Side-chain swaps in a minibinder against a DUF6933 protein

The target is a DUF6933 domain-containing protein from Desulfovibrionaceae.

Target sequence: MPYIGCTKKLLNELKVNDCAEQSDFRGLRGWHGNTFRLYRSKAVLLVNDQTRFAIFIPRLVKKDFSNFDPIFRDRFKEALEWTNADAGLVAKALLQCGGCTYGKTHNRSVLGTMNDMKQAIEHILWYKFDRLPKTPEEIRYVTMHLNKTPYQGKDLNKYVFAAVNMRQMLTEL

Starting binder: MKEAIELLFNAMDFLYEVAETGKIDPEKVRKFMSKIEYYLNDMKDELNDFAIRELKKFYRVLRQLL

The two are predicted to dock like this:
Amino acid sequence: MPYIGCTKKLLNELKVNDCAEQSDFRGLRGWHGNTFRLYRSKAVLLVNDQTRFAIFIPRLVKKDFSNFDPIFRDRFKEALEWTNADAGLVAKALLQCGGCTYGKTHNRSVLGTMNDMKQAIEHILWYKFDRLPKTPEEIRYVTMHLNKTPYQGKDLNKYVFAAVNMRQMLTEL
Amino acid sequence: MKEAIELLFNAMDFLYEVAETGKIDPEKVRKFMSKIEYYLNDMKDELNDFAIRELKKFYRVLRQLL
């Protein structure tokens, strides 16, 4: 069951009144999320704490936030498939994503990565499309650029690639 | 700015392929580093803060491969 450390804006959109008890969850359980506008439309960015694997969800409307658990699972499945992860391992990972809990943020490093990713999304959309992505292929283009870009991990002298780290983590489930 | 963003995407693709294959072409590493140095030293006025930060990051990552 994923825990999503949500920014204040995201908690408000989800209408979360009783935050789940936060913890430094590992593996597929630990996530952070924020929300922001792109071209007057709402988007969500979700990042796995351990791997920095990103899920970018554009074109959200108010209704989508009222039933977000299936949106998370479906977009995570799609993002994993874009990394060419083994189908059996993808299925195994999704069994652990039956529902989400939502609470407060608790990791500045992940939040810093998410801010960098938000800026990257803005520049990718401007450079490539100058509009919101319209198709799954266009969303894949943006998402995979986030997951193929090096990010500074816990070791300040090392950089990690989210797609590589997520696939490796899946082999250890 | 457009060209700097294109350089970032090309360097990203290269670095990701190195991570996937473990194969490093030092001449290509140095070529990317030289292009990044050109932008950071000679074209900085045409870059915003995001591009400068990302070019510096990619440069450090590329250097670690040598």
């Amino acid at each position: 069951m994923p825990y999503i450390g949500c920014t204040k804006k995201l908690l408000n959109e989800l209408k979360v009144n009783d935050c789940a008890e936060q913890s430094d969850f590992r593996g597929l359980r630990g996530w952070h999320g924020n929300t922001f506008r792109l071209y007057r439309s709402k988007a969500v960015l979700l990042v796995n704490d351990q791997t920095r694997f990103a899920i970018f969800i554009p074109r959200l409307v108010k209704k989508d936030f009222s039933n977000f658990d299936p949106i998370f699972r479906d977009r995570f499945k799609e993002a994993l498939e874009w990394t060419n992860a083994d189908a059996g391992l993808v299925a195994k990972a999704l069994l652990q994503c039956g529902g989400c809990t939502y609470g407060k943020t608790h990791n500045r490093s992940v939040l810093g990565t998410m801010n960098d990713m938000k800026q990257a999304i803005e520049h990718i959309l401007w450079y490539k499309f100058d509009r919101l992505p319209k198709t799954p292929e266009e969303i894949r283009y943006v998402t995979m650029h986030l997951n193929k870009t090096p990010y500074q991990g816990k070791d300040l002298n090392k950089y990690v690639f989210a797609a590589v780290n997520m696939r490796q983590m899946l082999t250890e489930l | 700015m457009k060209e700097a963003i294109e350089l970032l995407f090309n360097a990203m693709d290269f670095l990701y392929e190195v991570a996937e294959t473990g194969k490093i072409d030092p001449e290509k590493v140095r070529k990317f580093m030289s292009k990044i140095e050109y932008y950071l030293n000679d074209m900085k006025d045409e870059l915003n803060d995001f591009a400068i930060r990302e070019l510096k990051k990619f440069y450090r990552v590329l250097r670690q491969l040598l």

All structures and binding changes described here are computed predictions, not experimental observations.

1. I5Y+F50Y is expected to leave binding about level with the starting design. Binder Tyr5 keeps isoleucine's contact with target Tyr127 and adds Trp126 and a hydrogen bond to His123, while Tyr50 lies where phenylalanine did. Binder Asn48 loses its own bond to His123, possibly cancelling any gain. The start remains the running best.

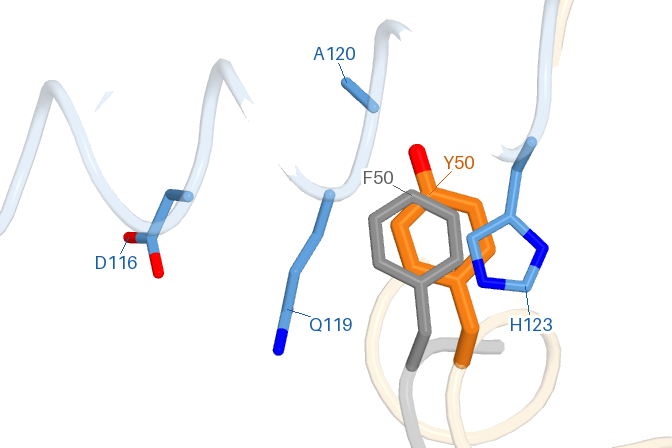
F50Y beside target Asp116, Gln119, Ala120 and His123, with the old side chain gray, the new one orange and target residues blue. These views use one predicted model apiece and draw its polar contacts as dashes; a bond that most other predictions lack is treated as absent in the text.

2. R60V should make little difference. In the binder's third helix, Arg60 hydrogen-bonds to target Tyr159, which the short, nonpolar valine only grazes. That bond appears dispensable, though a new contact between binder Phe58 and target Thr149 may compensate.

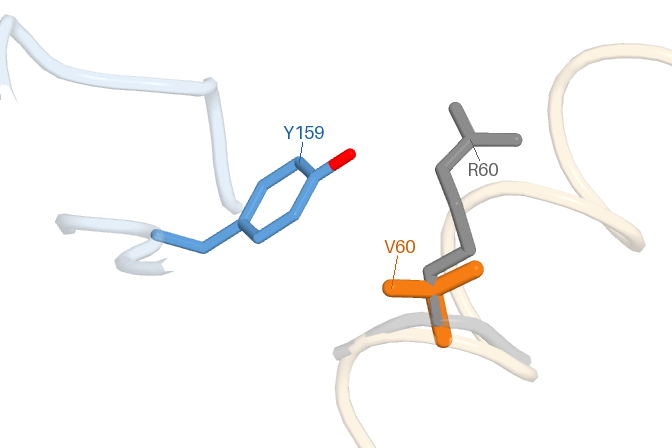
R60V beside target Tyr159.

3. R53H+K57I+Q64H is expected to hurt. Binder position 53 loses a salt bridge to target Asp116 and a hydrogen bond to Gln119, and position 57 loses its bond to the Pro150 backbone and its packing on Tyr159. Position 64 stays marginal. Removing the long, positively charged side chains is the likely cost.

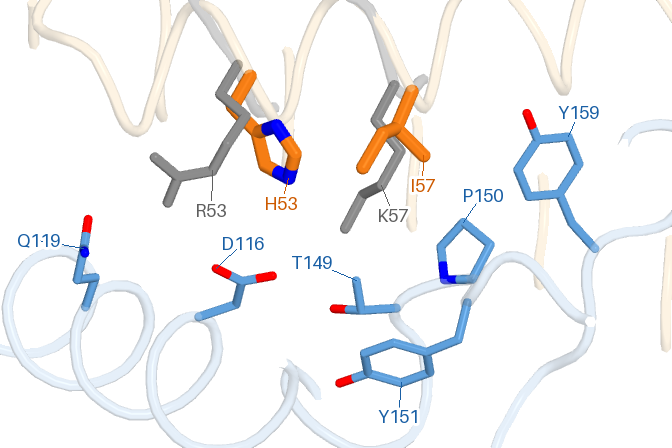
K57I and R53H near target Asp116, Gln119, Pro150 and Tyr159.

4. L15S+Y39N is expected to help, and becomes the running best. Ser15, in the binder's first helix, rests against target Phe161 as leucine did. Position 39, in the second helix, has no lasting contact before or after, so the contacts leave the gain unexplained.

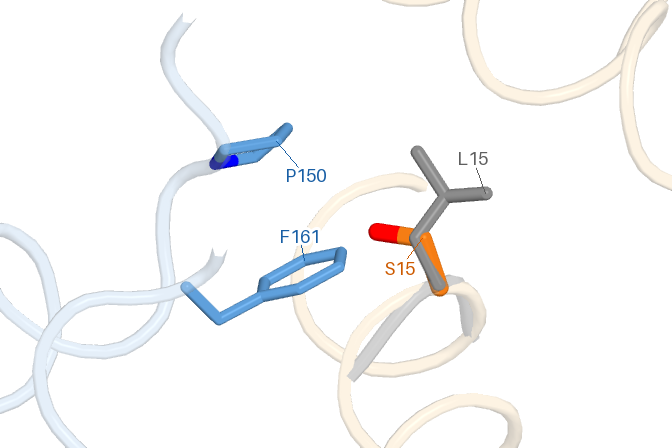
L15S with target Pro150 and Phe161.

5. F9V+D13S+F50I is expected to hurt badly, and the mutant cannot be placed reliably on the target. Previously, binder Phe9 sat against target Ile124, Tyr127 and His145, Asp13 paired with Lys148, and Phe50 covered Gln119, Ala120 and His123. Shrinking both rings while removing the charge probably takes away too much support.

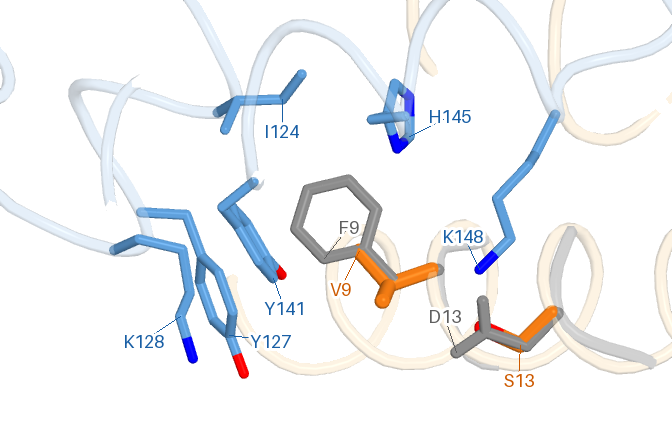
F9V and D13S laid onto the earlier design's pose, near target Ile124, Tyr127, His145 and Lys148.

6. With F9L, the single swap is expected to help, giving a new running best. Binder Leu9 keeps the contacts with target Ile124, Tyr127 and His145, and Asp13 gains a hydrogen bond to His145. Binder Met12 leaves target Lys148, and Tyr16 leaves Val164. Leucine may fill this hydrophobic site with less crowding than a ring, letting the helix settle.

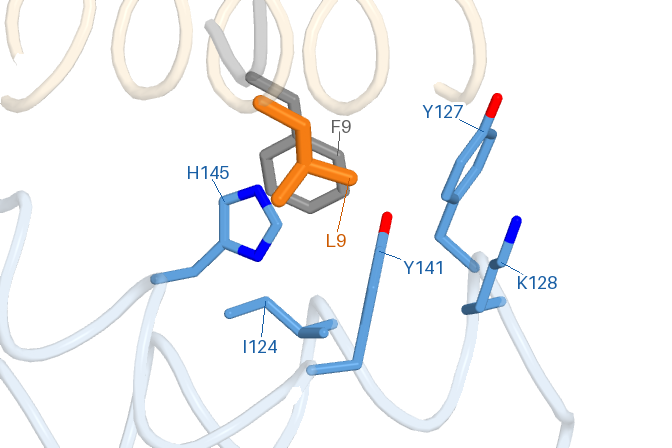
F9L among target Ile124, Tyr127, Tyr141 and His145.

7. M12Q comes out roughly neutral for predicted binding. Where binder Met12 simply leaned on target His145, glutamine hydrogen-bonds to His145 and Thr149 and touches Lys148. However, binder Asp13 loses its bond to His145 and its salt bridge to Lys148, suggesting that these neighbours compete for partners. Met12 stays.

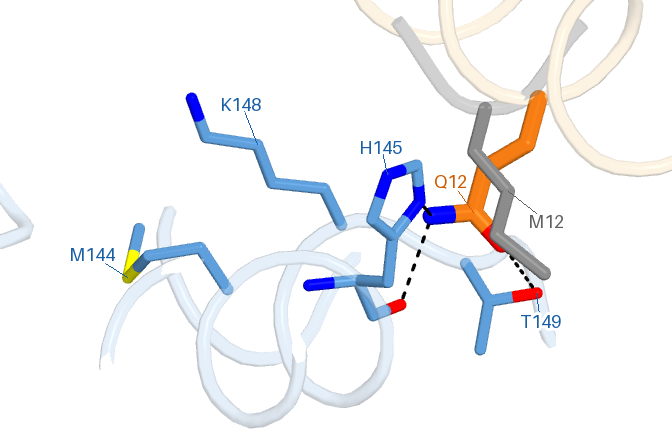
M12Q with target Met144, His145, Lys148 and Thr149.

8. M12Y+E27D+Q64K is expected to hurt. Binder position 12 shifts from target His145 to Thr149 and Pro150, while Lys64 lies against Tyr159 without glutamine's hydrogen bond to the Asn157 backbone. Position 27 stays off the interface. Either lost contact might matter, but the swaps cannot be separated.

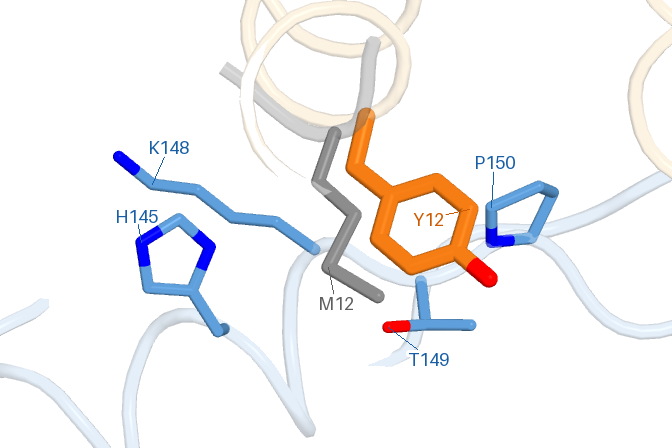
M12Y with target His145, Lys148, Thr149 and Pro150.

9. For I5F+E6I+R53H, the swaps are expected to hurt substantially. Binder Phe5 extends to target Ile124, which Leu9 no longer touches, as though displaced by the ring. Binder Ile6 largely gives up glutamate's contact with target Tyr127, and His53 again fails to replace arginine at Asp116 and Gln119. The bond from binder Asp13 to target His145 also disappears.

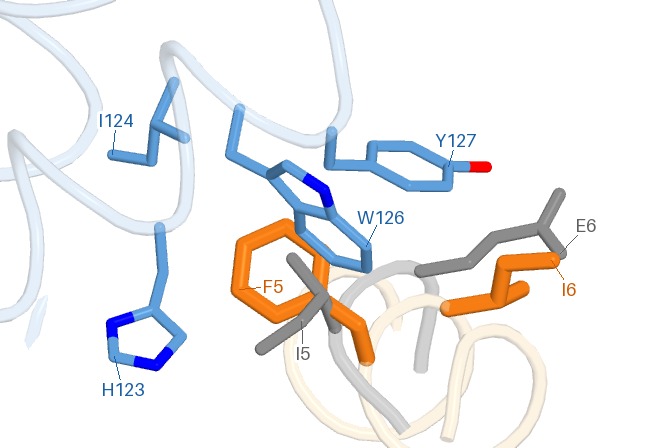
I5F and E6I with target His123, Ile124, Trp126 and Tyr127.

10. L9F+L65V is expected to hurt severely. Binder Phe9 meets the same target residues as leucine, but Asp13 loses its bond to target His145, reversing the change in mutant 6. This supports leucine at position 9. Position 65 makes no stable target contact, although valine, a poorer helix former, could add to the damage.

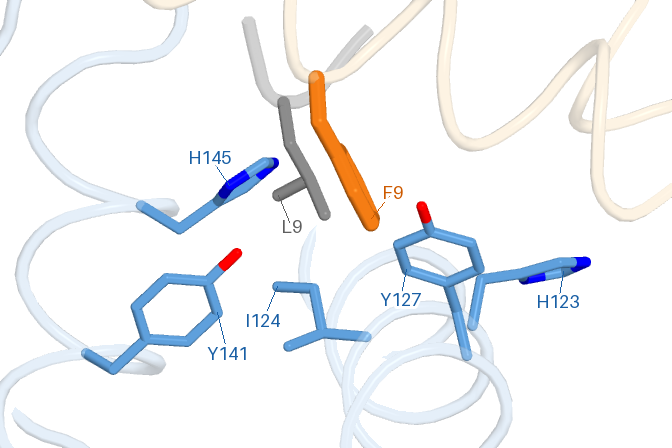
L9F with target Ile124, Tyr127, Tyr141 and His145.

11. I5V+A51V+F58M is expected to help and is carried forward as the running best. Binder Val5 retains target His123 and Tyr127, Met58 retains Pro150, and Val51 now brushes His123. Elsewhere, binder Met12, Asp13 and Phe50 gain packing on target Thr149, His145 and Asp116, respectively, while Arg53 loses its bond to Gln119. The helices may seat more closely, but no single swap can be credited.

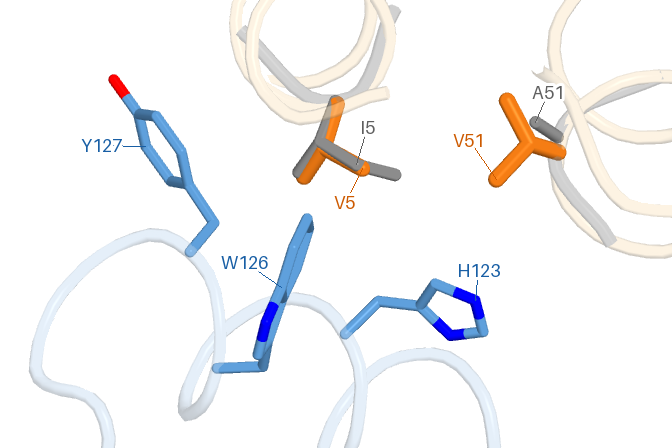
I5V and A51V with target His123, Trp126 and Tyr127.

12. A11S+M12W+Q64R is expected neither to help nor to hurt. Binder Trp12 keeps target Thr149 but leaves His145, and binder Asp13 loses its salt bridge to Lys148. Arg64 bonds to the target backbone at Leu156 instead of Asn157, and position 11 remains out of contact. The extra bulk brings no evident advantage.

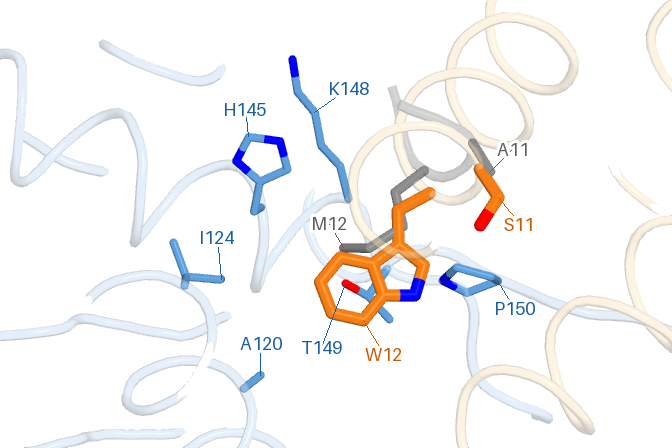
M12W and A11S near target His145, Lys148, Thr149 and Pro150.

13. E6Q+Y16K+F50G is expected to hurt greatly, leaving no dependable model of the complex. In the running best, binder Glu6 hydrogen-bonds to target Tyr127, Tyr16 spans Lys148, Phe161 and Ala163 and bonds to Arg167, and Phe50 covers a patch from Asp116 to His123. Lysine would face positive charges, and glycine both removes a packing surface and loosens a helix, so either could contribute.

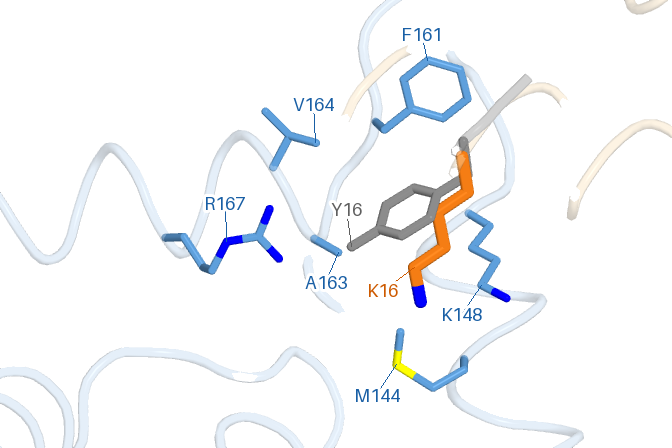
Y16K laid onto the earlier design's pose, near target Lys148, Phe161, Ala163 and Arg167.

14. V29T+K31S+Q64R leaves predicted binding essentially unchanged. Binder positions 29 and 31, in the second helix, do not engage the target. Arg64 lies along target Asn157 and Tyr159 without glutamine's backbone bond, which suggests that this bond contributes little.

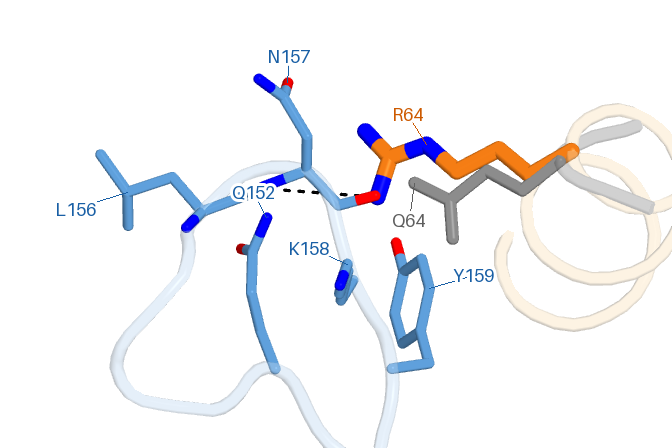
Q64R with target Leu156, Asn157, Lys158 and Tyr159.

15. K56E is expected to have no appreciable effect. Although it lies in the binder's third helix, position 56 holds no target contact with either charge, which probably explains why the reversal is tolerated.

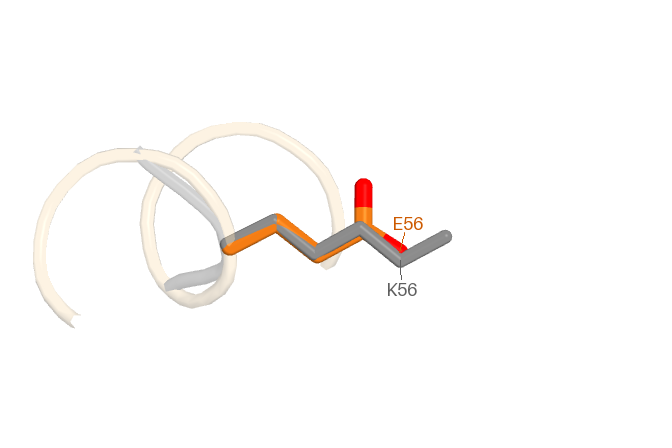
K56E, with no target residue near enough to be drawn.

16. L9E+E20K+R60M is expected to hurt considerably. Binder Glu9 hydrogen-bonds to target Tyr141 but abandons Ile124, Tyr127 and His145, and Lys20 forfeits the salt bridge to Arg167. Binder Lys2 also pulls away from target Trp126 and Tyr127. Met60 drops the bond to target Tyr159, but mutant 2 tolerated that loss, so the swaps at 9 and 20 are the likelier causes.

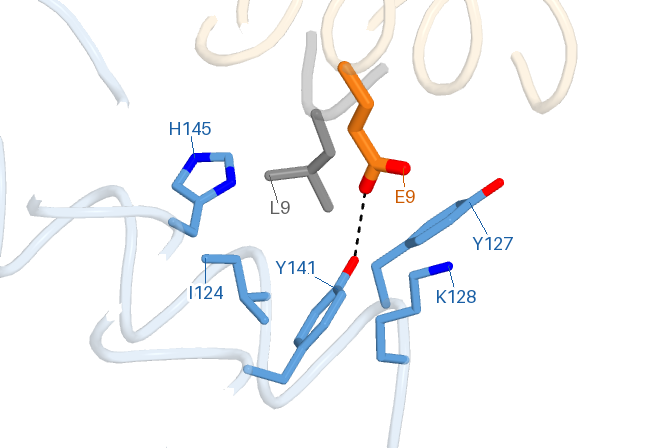
L9E with target Ile124, Tyr127, Tyr141 and His145.

17. K44R+N48T+Q64S should bind about as well as the running best and does not replace it. Thr48, in a binder loop, preserves asparagine's hydrogen bond to target His123, and position 44 stays clear of the target. Ser64 loses the bond to target Asn157, and binder Lys57 and Arg60 lose contacts with Tyr159, again suggesting a forgiving edge.

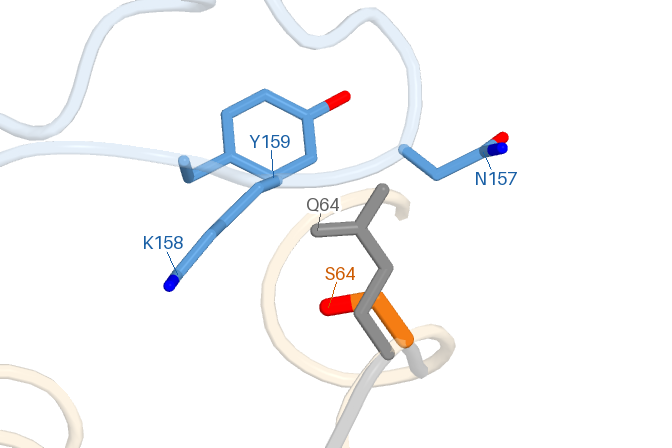
Q64S with target Asn157, Lys158 and Tyr159.

The best design overall is mutant 11, which carries I5V+F9L+L15S+Y39N+A51V+F58M and is predicted to bind far better than the start.

Final binder: MKEAVELLLNAMDFSYEVAETGKIDPEKVRKFMSKIEYNLNDMKDELNDFVIRELKKMYRVLRQLL

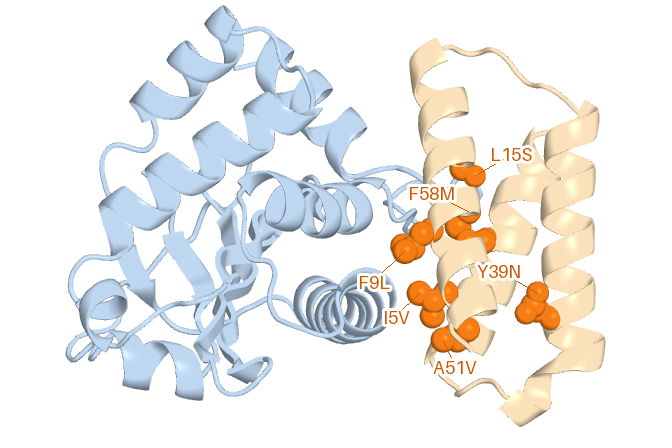
The final complex, with the target pale blue, the binder pale orange and side chains that differ from the start as orange spheres.

The predictions favor a binder that meets this target with its first and third helices. The clearest preference is for leucine over phenylalanine at binder position 9, against target Ile124, Tyr127 and His145. Valine suits position 5 beside target His123 and Tyr127, and methionine suits position 58 on Pro150, though both arrived in one mutant. Binder Tyr16 against target Phe161, and an aromatic ring at position 50 over Ala120 and His123, appear worth keeping.

Around this packing, the favored designs pair binder Asp13 with target His145 and Lys148, Glu20 with Arg167, and Arg53 with Asp116, while Lys57 reaches the Pro150 backbone. Binder positions 12, 60 and 64 accept some variety, but additional hydrogen bonds or bulk at 12 bring no predicted gain.

The predictions argue against a charge at binder position 9, lysine at 16 or 20, loss of the ring at 50, and shorter side chains at 53 and 57. These warnings all come from combined swaps, so the share of each remains uncertain.